# Design review of a minibinder against a fungal deaminase domain protein

The target is a CMP/dCMP-type deaminase domain-containing protein from Fungi incertae sedis.

Target sequence: MATSNPESLEDAIFLKKAIEQANLSIPVDTAYCVGAVLVKNGVVLSEGYSRELPGNTHAEECCLLKLSDLGEAHGAVMYTTMEPCSLRLSGNKPCCERLIEAKIKRVVLGVLEPPKFVEDCTGAMQLEKNGIEVYHLKGFEEECLRPNSHVLKK

Starting binder sequence: QERYAATFEHKGRYILIIADKKGNLLAAYTGLSEEEYKEKIKGNKEKSEEEAEKIIEAVEDYLDITINYTMQSKKEAYSQIRAYRVQ

Predicted starting complex, target first:
């Protein structure tokens, strides 16, 4: 049964915008191209994409770093094309930790992170363990993965 | 800063998509009651057909998603859309 409730429609609209952000990321051999949009009460607060900012930044990280006040993210929804990381090989703070610290209410993701770069403990599990709702919105997988052919095709 | 809104009603729910003049999505509301909708567009005038077409074109990708979830005909949905310049 196709979902027709208002939250699923809003989720699709904002996930589409996250996909547009992912398409802005310049591919590199060792990392995904991810896009993200931060939304509160129907309003876009911020958007970002992989490596938009210096420091090998992730999309979710960019969304939060662009806020003039991190407190604005409290209770917001993060739309992201790919499951937020629970571990970064670089040693940088993982996006799951950033989302937990920002008190994000809900994460909507397009695809779960493929096992290519991370262990079995997933970002979705870490977020849920810390009281953040995680929703995998089905149907957008091809669009979310398309910017990542440089990594997945190999 | 100028903002554009495109909206239509379907089965008692009002859908309102707000973007800037470049078409960047600023807000989306899909479950508005008639009262909530009227309040959000208060003080704005519905645009002429020609100007409305430009507004709809700017938000078309987001409207397409909305139509795909709510209606079976893109042509019929577009004939029902109202467009506003918002303050």
């Amino acid at each position: 049964m196709a979902t027709s409730n208002p939250e699923s429609l809003e989720d699709a609209i904002f996930l589409k915008k996250a996909i547009e952000q992912a398409n802005l990321s310049i591919p590199v051999d060792t990392a995904y191209c991810v896009g993200a949009v931060l939304v509160k009460n129907g309003v876009v607060l911020s958007e970002g994409y992989s490596r938009e900012l210096p420091g090998n930044t992730h999309a979710e990280e960019c969304c939060l770093l662009k806020l003039s006040d991190l407190g604005e993210a409290h209770g917001a929804v993060m739309y992201t094309t790919m499951e937020p990381c629970s571990l970064r090989l670089s040693g940088n703070k993982p996006c799951c930790e950033r989302l937990i610290e920002a008190k994000i209410k809900r994460v909507v993701l397009g695809v779960l992170e493929p096992p290519k770069f991370v262990e079995d403990c997933t970002g979705a599990m870490q977020l849920e363990k810390n009281g953040i709702e995680v929703y995998h919105l089905k149907g957008f997988e091809e669009e979310c993965l398309r910017p990542n052919s440089h990594v997945l095709k190999k | 800063q100028e903002r554009y809104a495109a909206t239509f009603e379907h089965k008692g729910r009002y859908i309102l998509i707000i973007a800037d003049k470049k078409g960047n999505l600023l807000a989306a509301y899909t479950g508005l009651s008639e009262e909530e909708y009227k309040e959000k567009i208060k003080g704005n005038k519905e645009k002429s057909e020609e100007e409305a077409e430009k507004i709809i074109e700017a938000v078309e990708d987001y409207l397409d998603i909305t139509i795909n979830y709510t209606m079976q005909s893109k042509k019929e949905a577009y004939s029902q859309i109202r467009a506003y310049r918002v303050q």

All structures and binding outcomes here are computed, not measured.

Trial 1. The starting binder, the first template, takes alanine in place of Thr66, a second-helix residue resting on the target's Leu9. Predicted association is strongly favored over the template's. Ala66 still meets Leu9, although binder Thr30 loses its backbone hydrogen bond to target Glu10. A small, nonpolar, helix-favoring residue probably fits better against the leucine. This variant becomes the template.

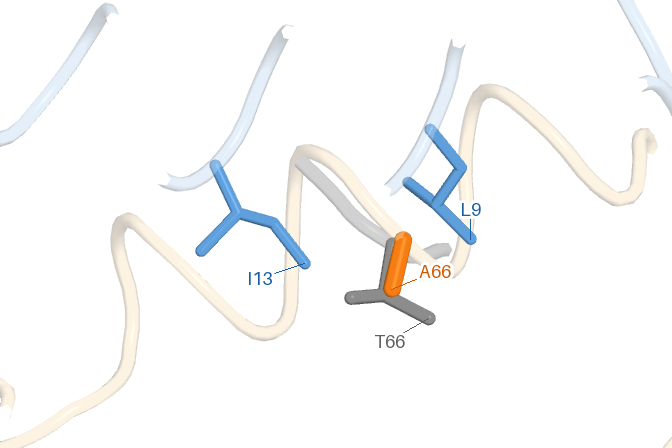
Alanine in place of Thr66 near target Leu9 and Ile13, with the old side chain gray, the new one orange and target residues blue. Dashes in these pictures mark polar contacts in a single prediction; the text follows the consensus of the predictions, so the two can differ.

Trial 2. Leucine goes in place of Ile17, which grazes target Ile13 from the binder's second strand. Binding is predicted to stay flat. Leucine makes the same glancing contact, perhaps too slight for branching to matter. The template stands.

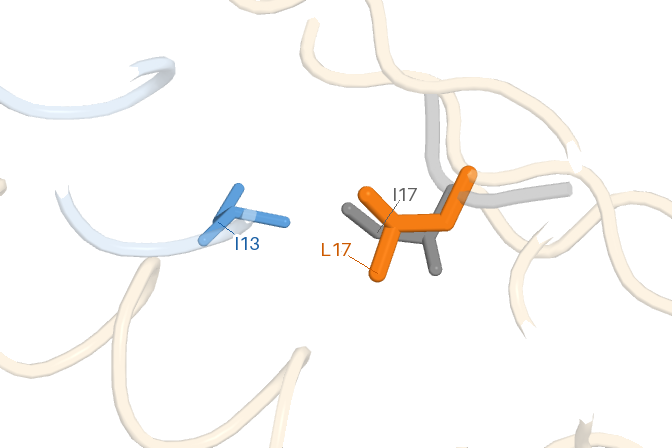
Leucine in place of Ile17, beside target Ile13.

Trial 3. Phenylalanine goes in place of Tyr62, a second-helix residue that lies against target Ile13, Lys16 and Lys17 and hydrogen-bonds to Glu20. The predicted change in binding is a decrease. The ring keeps its packing but loses the Glu20 bond, and binder Leu25 loses its backbone bond to target Lys17. The hydroxyl appears useful, and tyrosine stays.

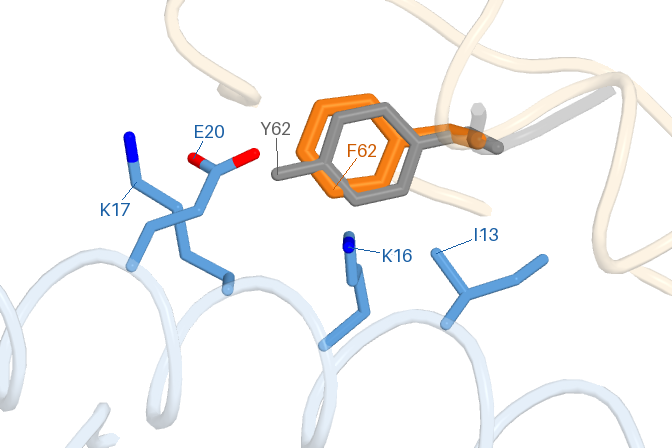
Phenylalanine in place of Tyr62, with target Ile13, Lys16, Lys17 and Glu20.

Trial 4. Valine goes in place of both Ile15, on the second strand against target Leu9, and Tyr69, on the second helix against target Ser8, Leu9 and Ala12. Modelled association is disfavored relative to the template. Val15 hardly reaches Leu9 and Val69 keeps only Leu9, though binder Thr30 regains its backbone bond to target Glu10. Thinner packing may be responsible, but this trial cannot separate the replacements. Neither is kept.

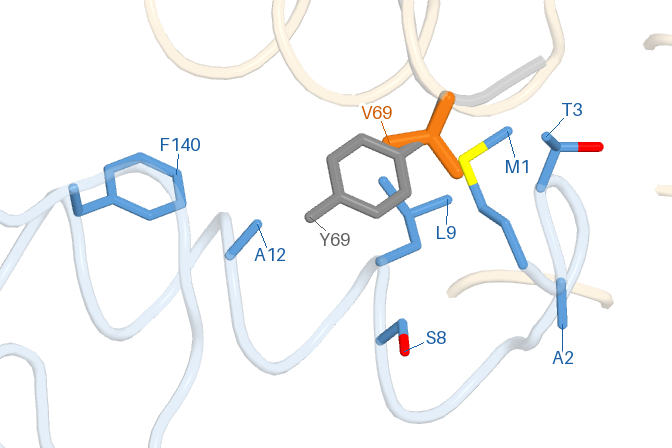
Valine in place of Tyr69, with target residues including Ser8, Leu9 and Ala12.

Trial 5. Asparagine goes in place of Ala28, a third-strand residue that touches target Ile13 and Phe14 and pairs backbones with Gly42. Binding is predicted to fall sharply. Asn28 keeps these contacts and adds a hydrogen bond to the target's Glu10 backbone, which probably cannot repay crowding a larger, polar group against hydrophobic residues. Alanine stays.

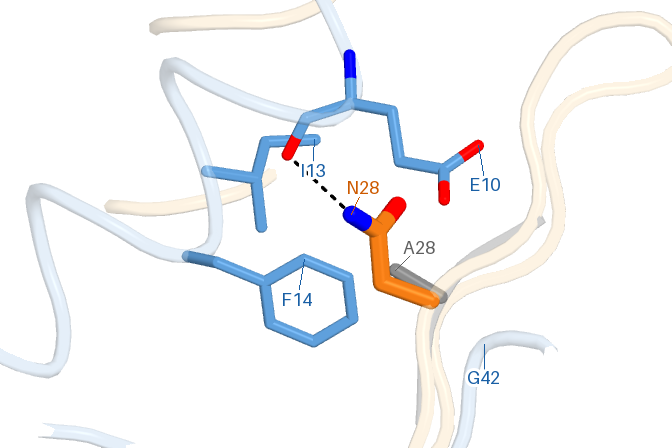
Asparagine in place of Ala28, with target Glu10, Ile13, Phe14 and Gly42.

Trial 6. Phenylalanine goes in place of Tyr29, which covers target Gly42 from the third strand. Essentially no change in binding is predicted. Phe29 covers Gly42 too, suggesting that the ring suffices. The template is unchanged.

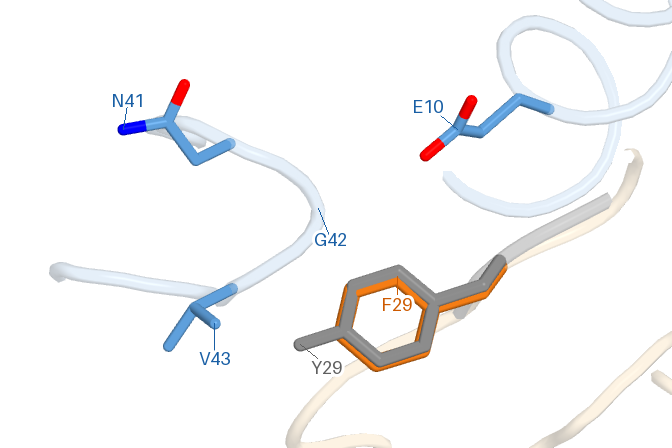
Phenylalanine in place of Tyr29, with target Glu10, Asn41, Gly42 and Val43.

Trial 7. Tryptophan goes in place of Leu25, a loop residue nestled against target Ile13, Phe14 and Lys17, with a backbone hydrogen bond to that lysine. Predicted association is strongly disfavored. Trp25 gives up all these contacts and meets target Val43 instead, probably because the indole is too bulky for leucine's site. Leucine stays.

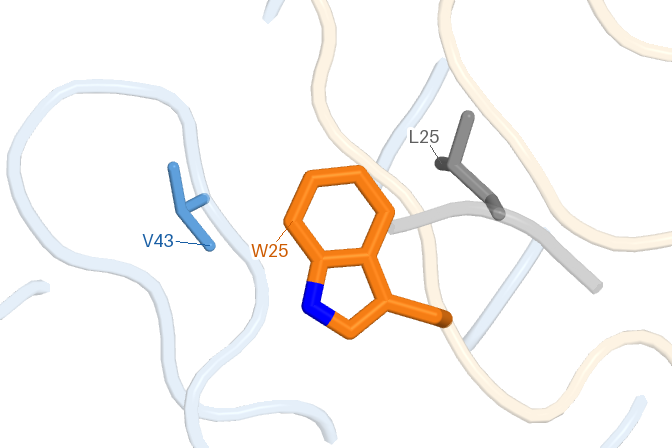
Tryptophan in place of Leu25 near target Val43, with the old binder overlaid on the new pose.

Trial 8. Phenylalanine goes in place of Ile65, which contacts target Ala12 and Lys16 from the second helix. Binding is predicted to go up. Phe65 keeps both and adds target Ile13 and Phe140, plausibly filling a hydrophobic space that isoleucine leaves partly open. Binder Tyr29 gains a hydrogen bond to the target's Asn41 backbone, and binder Thr30 bonds to target Glu10 through backbone and side chain. Some neighboring packing on target Lys16 and Lys17 is lost. This variant becomes the template.

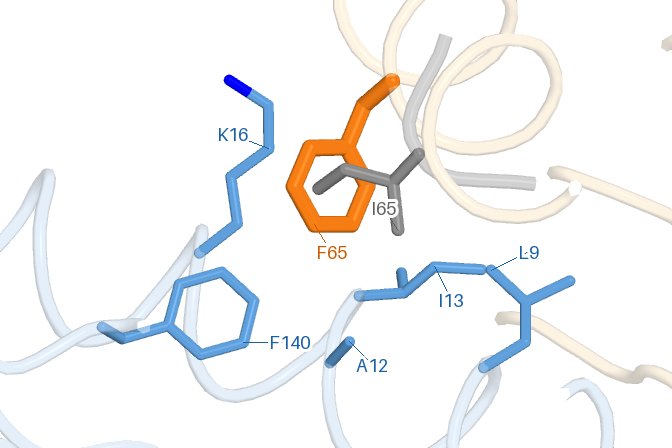
Phenylalanine in place of Ile65, with target Leu9, Ala12, Ile13, Lys16 and Phe140.

Trial 9. Valine goes in place of Leu25, now against target Phe14 and Lys17, and phenylalanine in place of Leu26, whose third-strand backbone pairs with target Val44. The computed effect is a decrease in binding. Both positions keep their backbone bonds, but Val25 loses its packing, and the bonds to target Asn41 and Glu10 disappear. Valine may be too short, though its effect is not isolated. Both replacements are dropped.

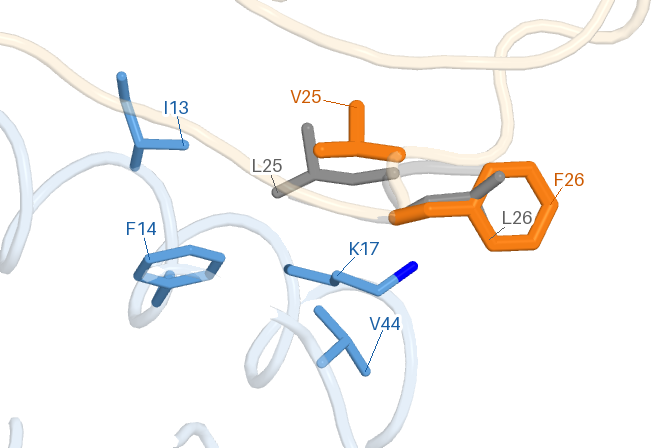
Valine in place of Leu25 and phenylalanine in place of Leu26, with target Ile13, Phe14, Lys17 and Val44.

Trial 10. Histidine goes in place of Tyr29, which covers target Gly42 and bonds to the Asn41 backbone. Predicted association is on par with the template. His29 keeps Gly42 but not the bond, which seems to contribute little. Tyrosine remains.

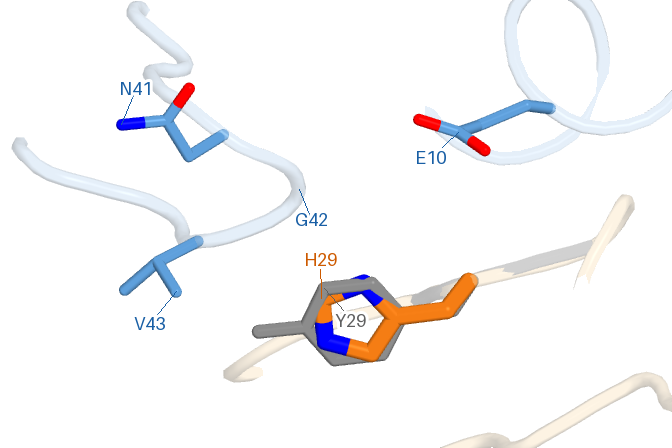
Histidine in place of Tyr29, with target Glu10, Asn41, Gly42 and Val43.

Trial 11. Valine goes in place of Ile15, beside target Leu9, this time alone. Binding is expected to stay flat. Val15 still contacts Leu9. This points toward Val69, or the combination, as the liability in trial 4, although the template has since changed. Isoleucine remains.

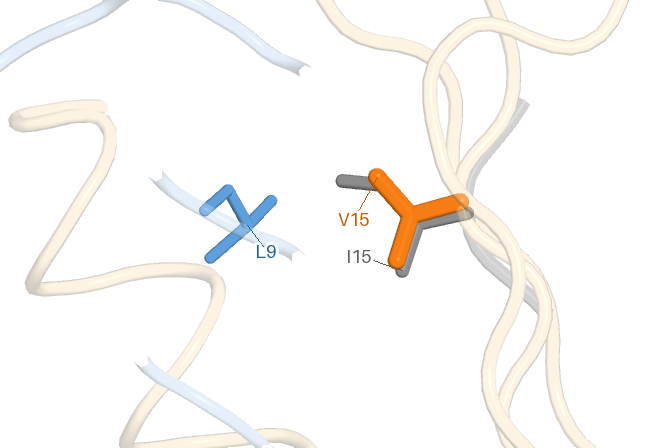
Valine in place of Ile15, beside target Leu9.

Trial 12. Phenylalanine again goes in place of Tyr29, now that the tyrosine bonds to target Asn41 as well as covering Gly42. The predicted change in binding is negligible. The bond goes and the packing persists, again suggesting a dispensable hydroxyl. The template stands.

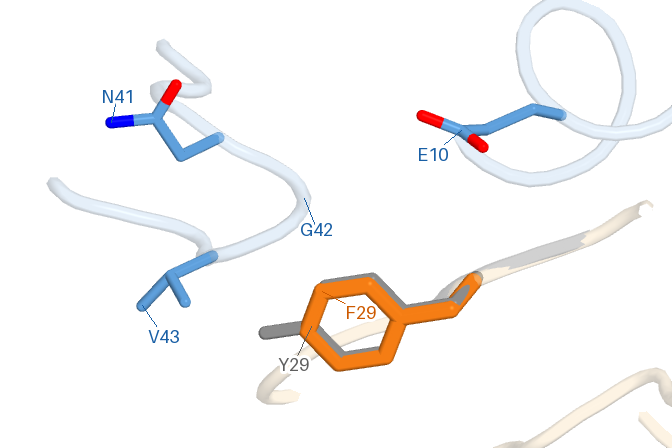
Phenylalanine in place of Tyr29, near target Glu10, Asn41, Gly42 and Val43.

Trial 13. Isoleucine goes in place of Tyr69, which now spans target Ala2, Ser8, Leu9, Ala12 and Phe140. Modelled association is about level with the template's. Ile69 retains only Leu9 and adds a backbone hydrogen bond with target Thr3. That bond may offset the lost packing, or Leu9 may be the contact that matters. Tyrosine remains.

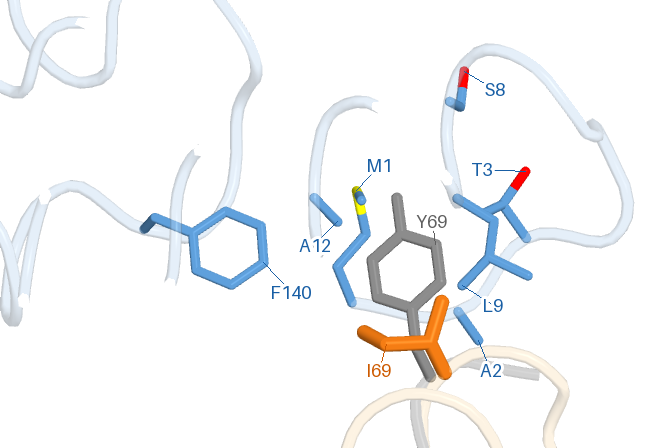
Isoleucine in place of Tyr69, with target residues including Thr3, Leu9, Ala12 and Phe140.

Trial 14. Valine goes in place of Ala28, whose methyl faces target Ile13 and Phe14. Binding is predicted to go down. Val28 keeps alanine's contacts, but binder Tyr29 loses target Asn41 and Gly42, and binder Thr30 loses its backbone bond to target Glu10. Even nonpolar bulk seems to push the strand away, so alanine stays.

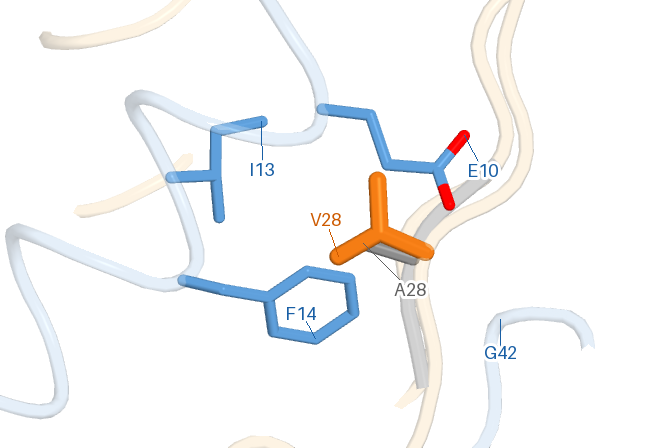
Valine in place of Ala28, with target Glu10, Ile13, Phe14 and Gly42.

Trial 15. Isoleucine goes in place of Leu26, the backbone partner of target Val44. No appreciable change in binding is computed. The pairing survives, as is reasonable for a main-chain contact and a residue suited to strands. The template is unchanged.

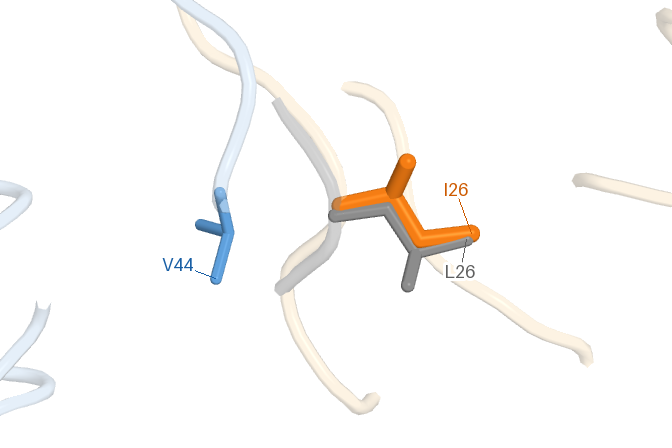
Isoleucine in place of Leu26, beside target Val44.

Trial 16. Isoleucine goes in place of Leu16 on the second strand, and leucine in place of Lys47 in a loop. Neither original residue steadily touches the target. Predicted association is favored over the template's. The new residues make no steady contact either, though binder Phe65 now reaches target Met1. The contacts do not readily explain the gain, and neither replacement can be credited alone. Both enter the template.

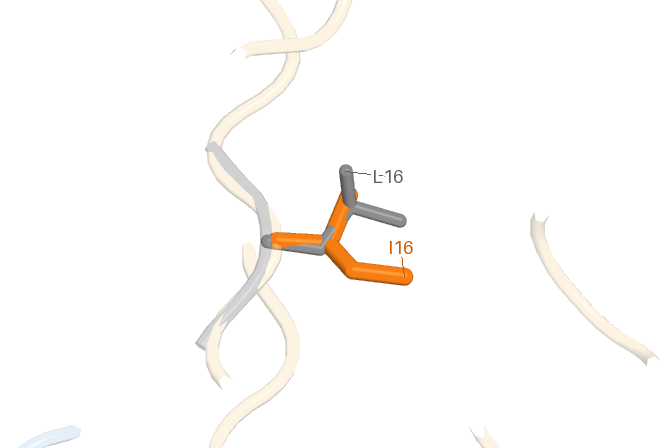
Isoleucine in place of Leu16, with no target residue close enough to draw.

Trial 17. Tyrosine goes in place of both Leu25, against target Ile13, Phe14 and Lys17, and Phe65, against target Met1, Ala12, Ile13, Lys16 and Phe140. Binding is predicted to drop steeply. The binder cannot be placed reliably, so its new contacts are unknown. Excess bulk at 25 or a buried hydroxyl at 65 could be responsible. Neither replacement is kept.

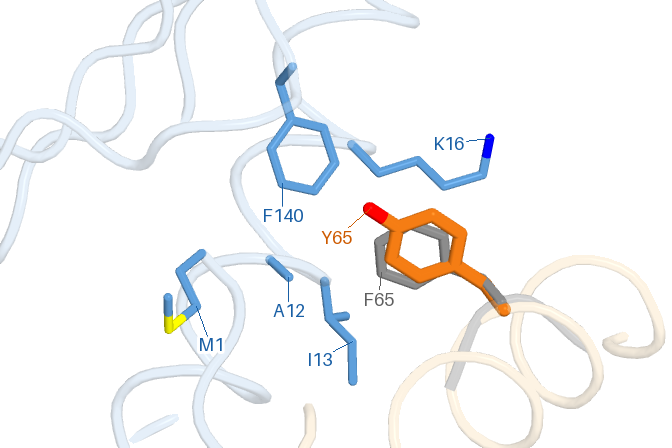
Tyrosine in place of Phe65, with target Met1, Ala12, Ile13, Lys16 and Phe140.

The best design is the template from trial 16, carrying Ile16, Leu47, Phe65 and Ala66. It is predicted to bind far better than the starting binder, with a confidently modelled interface.

Final binder sequence: QERYAATFEHKGRYIIIIADKKGNLLAAYTGLSEEEYKEKIKGNKELSEEEAEKIIEAVEDYLDFAINYTMQSKKEAYSQIRAYRVQ

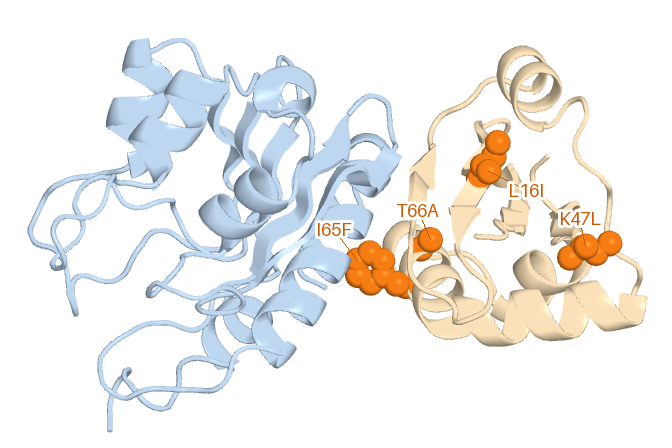
The final complex, with the target pale blue, the binder pale orange and side chains that differ from the start as orange spheres.

The predictions favor a binder that covers the target's helical face at Leu9, Ala12, Ile13 and Phe14 while pairing a strand with the backbone of target Gly42 and Val44. On the binder's helix, they favor small alanine at 66, phenylalanine at 65 reaching target Phe140, and tyrosine at 62 bonding to target Glu20. On the binder's third strand and the loop before it, they favor alanine at 28 and leucine at 25.

Binder positions 15, 17 and 26 tolerate similar aliphatic residues, 29 accepts other rings, and 69 accepts isoleucine. Ile16 and Leu47 are favored as a pair, for unclear reasons. The predictions argue against enlarging position 28, placing tryptophan at 25 or removing the hydroxyl at 62. Valine or tyrosine at 25, phenylalanine at 26, tyrosine at 65 and valine at 69 also merit caution, though each appears only in a paired replacement.